A histidine stands on one helix of the target, an Hpt domain-containing protein from Aminiphilus. The site runs from this histidine across a patch of small and nonpolar side chains to an acidic rim.

The target's sequence is: MDDGHGENGPAAAVDVEELLSLCDDDGEMLDELLRAFAEDEPRLYGALERAFHAEDFESLAKNAHALKGVLAALAAIPGRDLALALERAGRNANLEEVRRIVPLLREELDRVSRALHVLEGALPHDTSA

The starting design, a 93-residue minibinder, is: RRRRRRDEEDDDEVLDALEDAYANGDASALLDALEDFYDYFFGDDDGAASRVYAAALDAVSYFDDDEDVFLVLNFFYKVFIILYRRRRRRRRR

Modelled complex:
Amino acid sequence: MDDGHGENGPAAAVDVEELLSLCDDDGEMLDELLRAFAEDEPRLYGALERAFHAEDFESLAKNAHALKGVLAALAAIPGRDLALALERAGRNANLEEVRRIVPLLREELDRVSRALHVLEGALPHDTSA
Amino acid sequence: RRRRRRDEEDDDEVLDALEDAYANGDASALLDALEDFYDYFFGDDDGAASRVYAAALDAVSYFDDDEDVFLVLNFFYKVFIILYRRRRRRRRR
Repeated sequence: MDDGHGENGPAAAVDVEELLSLCDDDGEMLDELLRAFAEDEPRLYGALERAFHAEDFESLAKNAHALKGVLAALAAIPGRDLALALERAGRNANLEEVRRIVPLLREELDRVSRALHVLEGALPHDTSA
Repeated sequence: RRRRRRDEEDDDEVLDALEDAYANGDASALLDALEDFYDYFFGDDDGAASRVYAAALDAVSYFDDDEDVFLVLNFFYKVFIILYRRRRRRRRR
């Protein structure tokens, strides 16, 4: 028996019902949301990664805090919780926790991006104008 | 005596103020305009808008440099424009 603890059906990257409600089930609005995330996430994570390598815990906590807000707006709760945990680890200057959480957050940001792309492909686009 | 404006003219003025603040890159003006925009169009009866607004205020609260505040607000501005379009669609049917 493989111990699949913690990997056995993880929570969805985004709450699809919340996200669809935000975009009114419209593919064009979801495209805009995905574009907004794709533009801003690399900048915020890049600043976080640089702070991580510099062991600049104040900047790390600030950038984790900003990502937490972005992920909350996307109803991306697992990612928001990781960003919150990283913010707290940075405020506490807990290097061991920071080292553990940073790669988890990177993986989760990728998971959010993939979920948005899948959903984008599944929605109708109102181009009948 | 002052003339009363139609609701559509007031809607346009609130939206224009938000868009102008964003175009100018003025973080303080954008925060003020976002508050007015949120209060005017949404308030507490739109759960998605309330959640996004609360997230935006929290996200910027850690920063004290105007350039950083504006860059964080950039994402939230785009989300509020989406929510505005959603509101208009729902009111038109």

Every structure and binding effect here comes from computation, and none from measurement. The binder meets the site, including that histidine, H65, with its third and fourth helices and the loop between them. Each candidate is compared with the working design, the best so far, which is initially the starting design.

The binder's R86, on the fourth helix, hydrogen-bonds to the backbone of the target's S21 and lies against L22 and D24. Does the R86N candidate retain less affinity than the working design? Yes, it is predicted to retain less. Asparagine bonds to D24 and touches M29, but the S21 bond disappears, as does the salt bridge from the binder's R89 to D24. The shorter side chain probably cannot span the same gap.

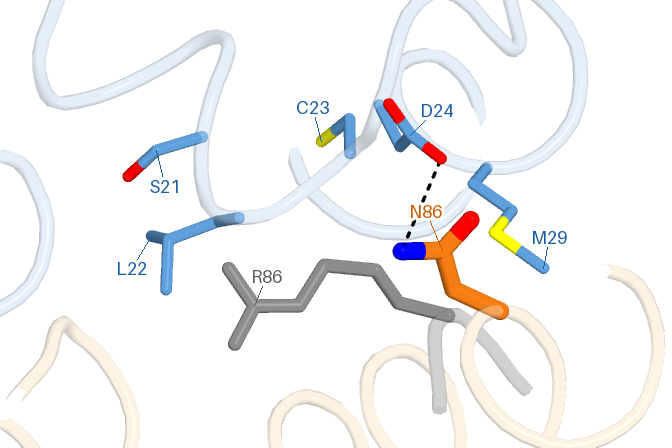
R86N, with the old side chain in gray, the new one in orange, and the target's S21, L22, D24 and M29 in blue. Only one of the repeated predictions is pictured each time, with dashes for its possible hydrogen bonds; only those that persist from model to model count as bonds in the text.

One turn earlier, the binder's I82 packs against the target's M29, E32 and L33. Is I82T positive, negative or null for affinity? Strongly negative, by prediction. Threonine keeps only E32, and the binder's R85 and R86 lose contacts too. A small polar group seems a poor cover for methionine and leucine.

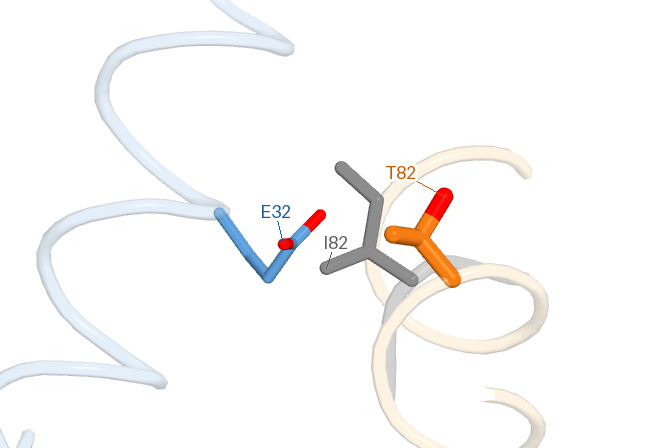
I82T beside the target's E32, with the old binder laid onto the new pose.

The binder's F75, also on the fourth helix, nestles among the target's A36, F37, D40, V70 and L74, with a backbone hydrogen bond involving D40. How would a version differing only by F75E compare? Its predicted affinity is far lower, and no reliable bound arrangement emerges. Burying a negative charge in a mostly nonpolar pocket, next to an aspartate, is likely costly.

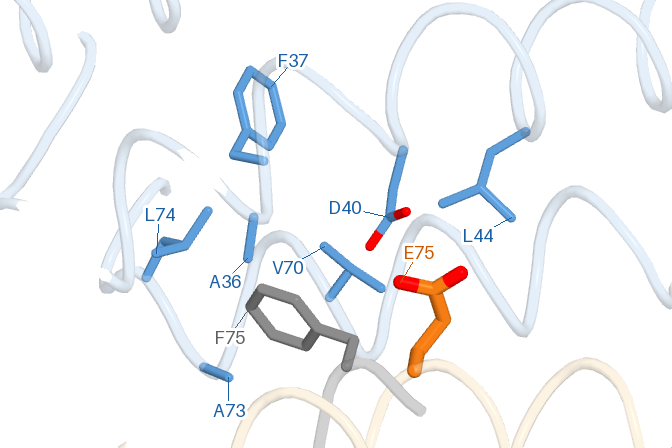
F75E with the target's A36, F37, D40, V70 and L74.

Near the end of that helix, the binder's R90 forms a salt bridge with the target's D24. Does R90M weaken binding? Yes, greatly, according to the prediction. Methionine finds no lasting contact, presumably because it offers the aspartate neither a charge nor a hydrogen bond donor.

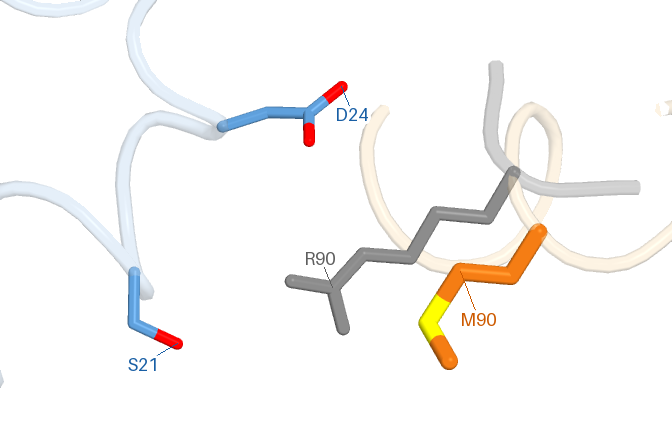
R90M near the target's S21 and D24.

The binder's A48, on the third helix, has no steady partner. Its loop residue Y62 touches the target's A61, K62, H65, E87 and R91, bonding to R91, while its R85 touches M29 and pairs with E32. How would you rate A48Q+Y62T+R85K? Positive, the prediction says, and this becomes the working design. Q48 hydrogen-bonds to the target's S21 and the backbones of E18 and L22. T62 rests on H65, K85 keeps the E32 salt bridge, and the binder's L71 gains L44. The glutamine's bonds are a plausible cause, but three simultaneous swaps leave the credit unassigned.

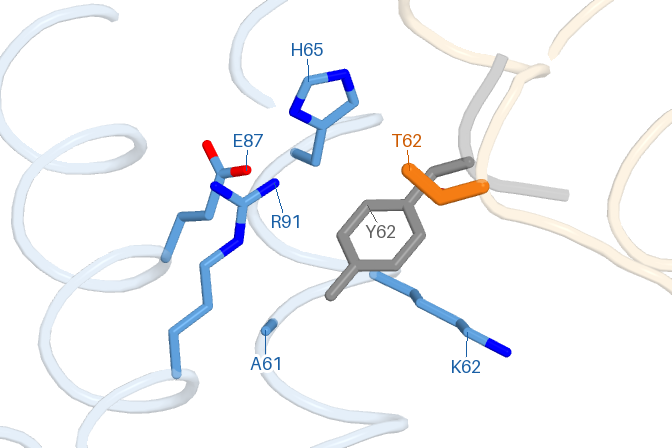
Y62T with the target's A61, K62, H65, E87 and R91.

Along the fourth helix, L71 packs against the target's R43 and L44, K78 touches A36 and pairs with E39 and D40, and R89 pairs with D24 and D26. What would you expect of L71N+K78E+R89G? Much lower predicted affinity. N71 bonds to R43 but leaves L44, E78 keeps only A36, and G89 has no partner. Losing these salt bridges while adding an acid beside acids probably hurts, though no single swap can be blamed.

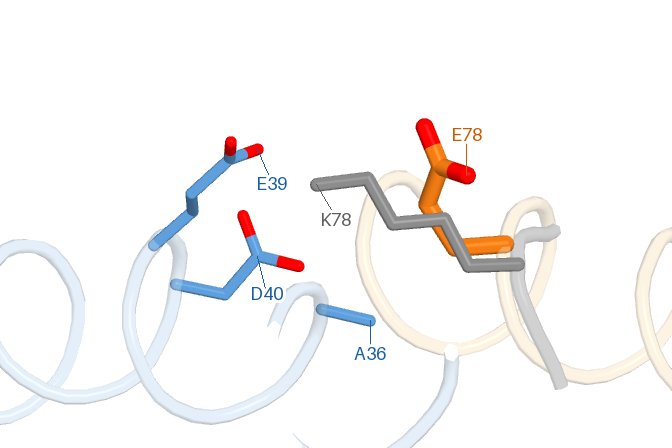
K78E with the target's A36, E39 and D40.

The binder's Q48 lies against the target's L22 and bonds to E18, S21 and L22. Does Q48Y hold the target less tightly? Yes, in the model it does. Tyrosine still touches L22 and bonds to the backbone of A73, but gives up all the glutamine's hydrogen bonds. An amide, able to donate and accept through separate atoms, appears to suit this spot better.

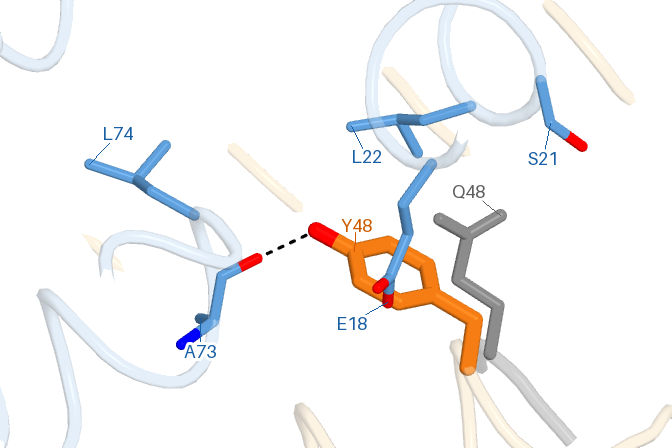
Q48Y among the target's E18, S21, L22 and A73.

The binder's R51, on the third helix, pairs with the target's E18, R89 pairs with D24 and D26, and the terminal R93 has no regular partner. Is R51T+R89N+R93M positive, negative or null? Most likely null for predicted affinity, so the working design stays. T51 and M93 make no steady contact, N89 only grazes the target, and the binder's L83 settles against L22. These salt bridges may be dispensable, perhaps because they are exposed to water.

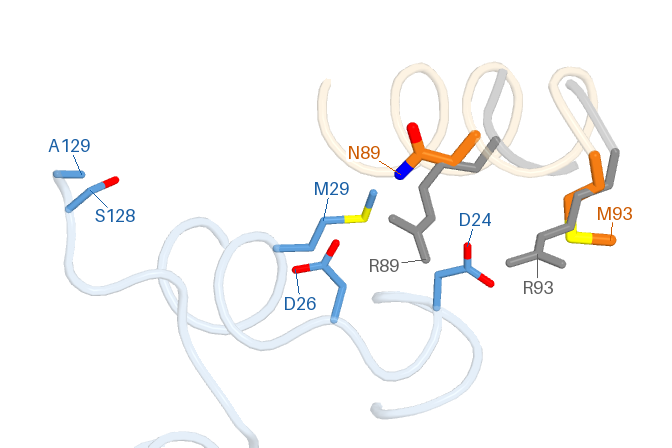
R89N and R93M, with target residues including D24, D26 and M29.

In the working design, L83 on the fourth helix just brushes the target's L22. How would L83I compare? Predicted affinity is roughly unchanged, and the swap is not kept. Isoleucine does pack against L22, but exchanging similar nonpolar side chains here seems to matter little.

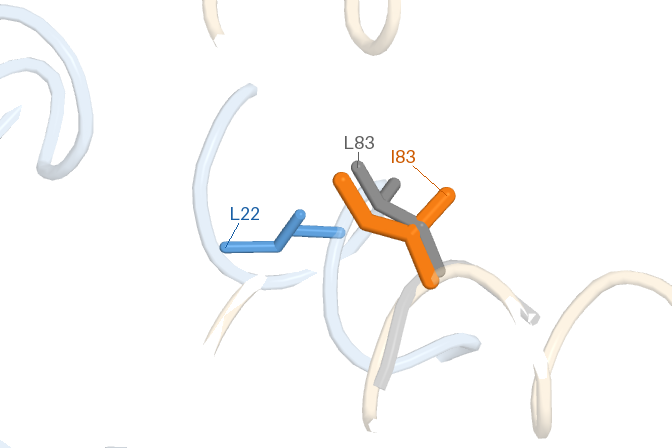
L83I beside the target's L22.

The binder's F76, on the fourth helix, covers the target's G69, V70 and A73. R86 touches S21, L22 and D24, and R93 is free. Does F76D+R86Q+R93K retain less affinity? Yes, less is predicted. D76 scarcely reaches G69, Q86 moves to D26 and M29, and K93 stays free. The binder shifts, and its Q48 trades its hydrogen bonds for one to A73. Losing the ring, the S21 bond or both could account for this.

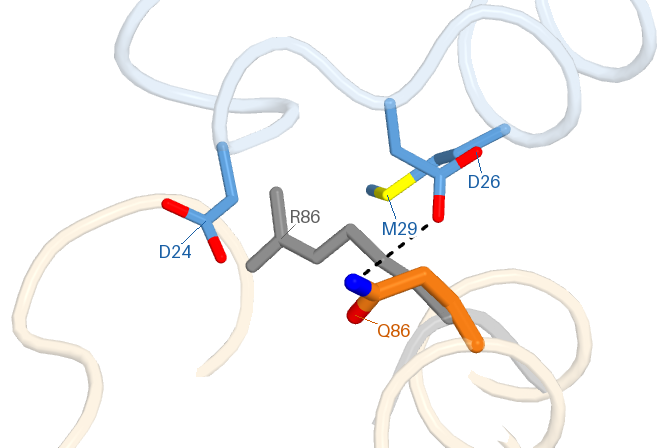
R86Q with the target's D24, D26 and M29, the old binder laid onto the new pose.

In the binder's loop, T62 rests on the target's H65 and D64 grazes the target's K62, while on the fourth helix I82 contacts L22, M29, E32 and L33. Where would you place T62Y+D64T+I82V? At about null for predicted affinity, and nothing is carried forward. Tyrosine regains R91, T64 has no partner, and V82 keeps M29, E32 and L33. Valine has threonine's shape without its hydroxyl, which suggests that nonpolar character matters more than length at position 82.

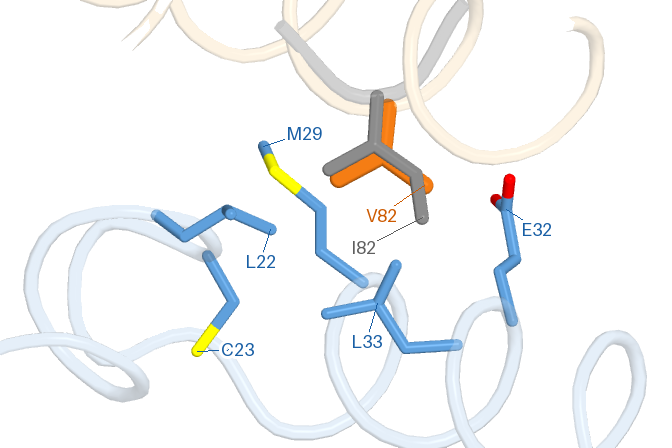
I82V with the target's L22, M29, E32 and L33.

The binder's D58, on the third helix, hydrogen-bonds to the target's H65, L71 touches R43 and L44, and F75 fills its pocket. How would D58S+L71M+F75L compare? It is predicted to bind far more weakly. The model cannot place the binder with confidence, so there are no new contacts to read. Leucine may underfill the pocket, but the other swaps could also be responsible.

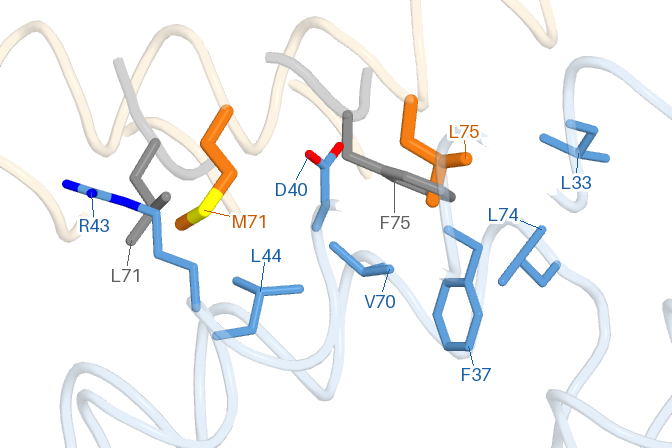
F75L and L71M with the target's F37, D40, R43, L44, V70 and L74.

The binder's A55, on the third helix, makes only slight contact with the target's G69. Does the A55L candidate retain less affinity? No, it is predicted to hold more, and it becomes the working design. Leucine lies across the target's A72 and A73, and the binder's L83 now meets L22. Those small alanines probably leave room that a longer side chain can fill.

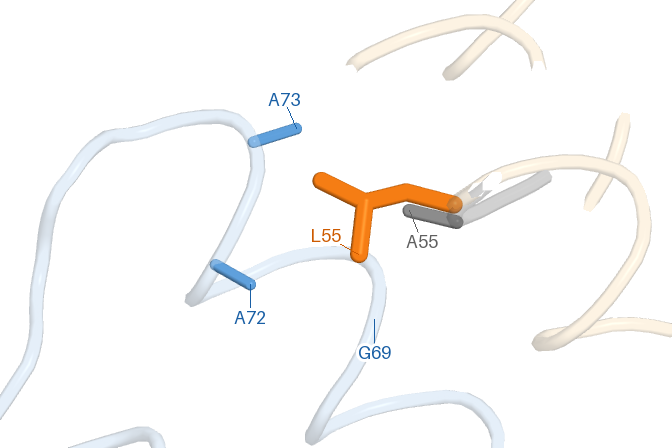
A55L with the target's G69, A72 and A73.

On the fourth helix, L71 meets the target's R43 and L44, I82 meets M29, E32 and L33, and K85 pairs with E32. Is L71V+I82K+K85A positive, negative or null? Heavily negative for predicted affinity. The binder shifts: V71 moves to G69, K82 touches E32 and pairs with E39, A85 loses contact, and Q48 gives up several interactions. A charge at position 82 may be unsuited to the nonpolar patch, although it is not tested alone.

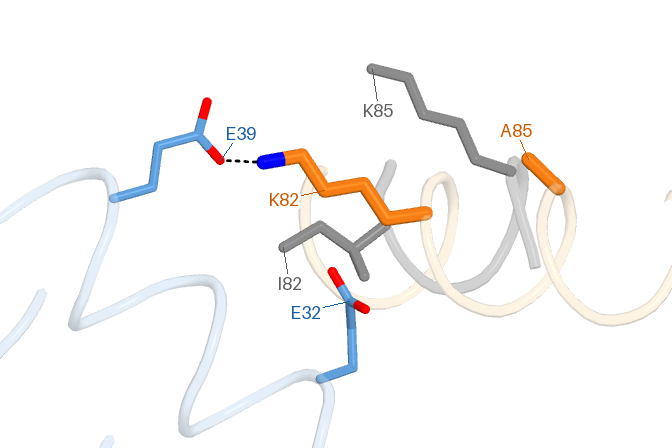
I82K and K85A with the target's E32 and E39, the old binder laid onto the new pose.

The binder's D58 bonds to the target's H65, F75 sits against F37, V70 and L74, and K85 pairs with E32. What would D58Q+F75Y+K85R do? It lowers predicted affinity sharply, leaving no trustworthy model of the complex. The starting design accommodates arginine at 85, so suspicion falls more on the altered histidine partner or on a hydroxyl entering the pocket.

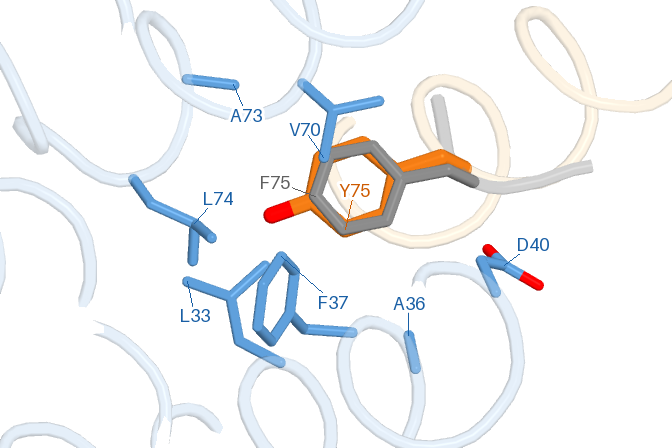
F75Y with the target's A36, F37, D40, V70 and L74.

The binder's F76 lies over the target's G69, V70 and A73. Does F76M give up affinity? Yes, a great deal by prediction, and the binder finds no convincing placement. Methionine is nonpolar too, so the likely requirement is a broad, rigid ring to cover this flat stretch of helix.

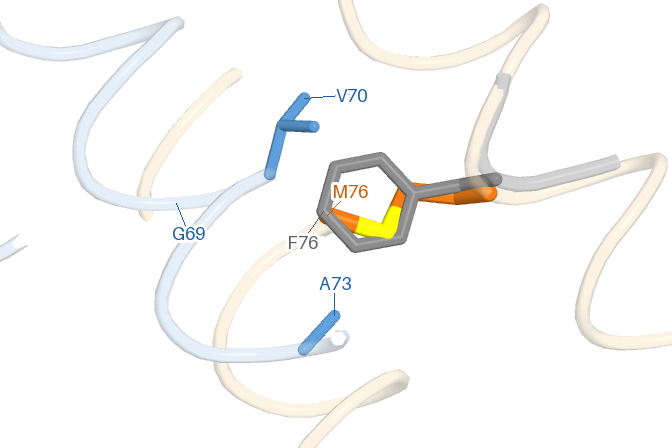
F76M with the target's G69, V70 and A73.

The binder's L55 covers the target's A72 and A73, F75 occupies its pocket, and R86 bonds to S21 and touches D24. How would you rate L55F+F75Y+R86K? Strongly negative in the prediction, with no dependable bound structure. Both candidates carrying F75Y fare this way, which hints that the hydroxyl is unwelcome, but neither isolates it.

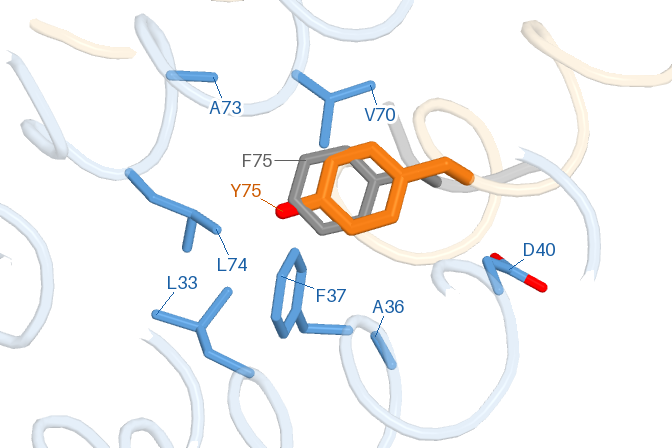
F75Y among the target's L33, F37, D40, V70 and L74.

Besides L55 on the target's A72 and A73, the binder has R89 pairing with D24 and D26 and touching M29, and R90 pairing with D24. How would L55E+R89K+R90Q compare? Predicted affinity is comparable, and the working design stands. E55 still touches A72, K89 keeps D26 and M29, Q90 hydrogen-bonds to D24, and the binder's D58 gains a salt bridge to K68. Glutamine may preserve what methionine could not at position 90, a polar link to the aspartate.

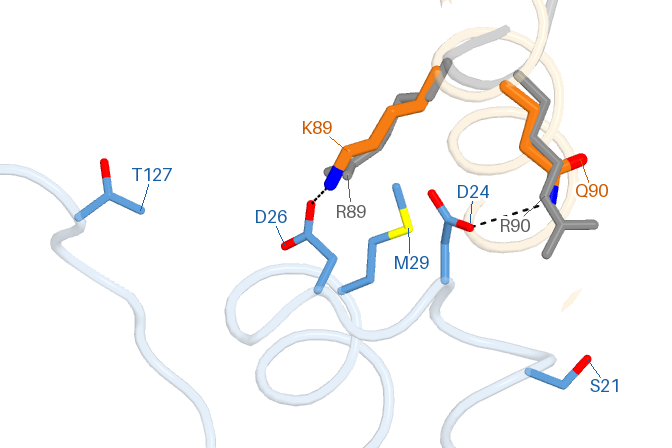
R89K and R90Q with the target's D24, D26 and M29.

The binder's loop residue F63 packs against the target's K62, N63 and A66. Does F63N retain less affinity? Yes, it is predicted to. The new asparagine only skims the target's K62, and the binder's T62 loses that contact as well. The ring probably supplies packing that holds the loop against the target.

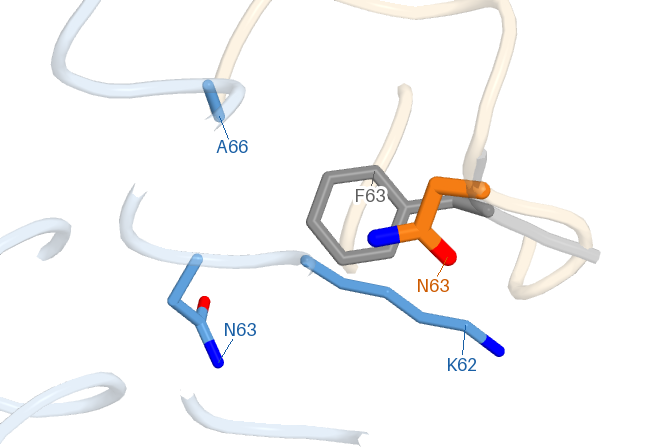
F63N with the target's K62, N63 and A66.

The best design overall carries A48Q+Y62T+R85K+A55L. Its predicted binding is far better than that of the starting design, and its interface is modelled with confidence.

Its sequence is: RRRRRRDEEDDDEVLDALEDAYANGDASALLDALEDFYDYFFGDDDGQASRVYALALDAVSTFDDDEDVFLVLNFFYKVFIILYKRRRRRRRR

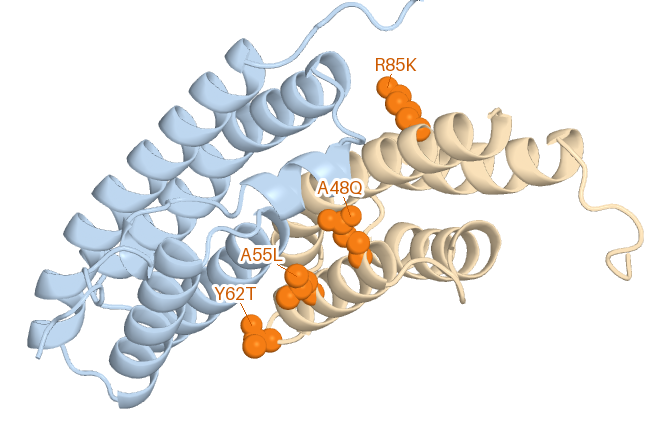
The whole final complex, with the target in pale blue, the binder in pale orange, and the side chains that differ from the start as orange spheres.

So what does this target want? The predictions favor a nonpolar center on the binder: phenylalanine at 75 in the pocket by the target's F37, V70 and L74, phenylalanine at 76 over G69 and A73, and isoleucine, or perhaps valine, at 82 against M29 and L33. They also favor a ring at binder position 63 and a side chain longer than alanine at 55, with leucine the best supported.

Around that center, they favor glutamine at binder position 48 and arginine at 86 to bond with the target's E18 to L22 stretch, and a hydrogen bond donor at 90 for D24. The binder's D58, L71 and K78 are reasonable to keep, though none is changed alone, while positions 51, 62, 83, 89 and 93 look more forgiving. The predictions argue against replacing the central rings, putting polar groups at 75 or 82, shortening 86, or facing the acidic rim with a nonpolar side chain at 90 or, less certainly, another acid at 78.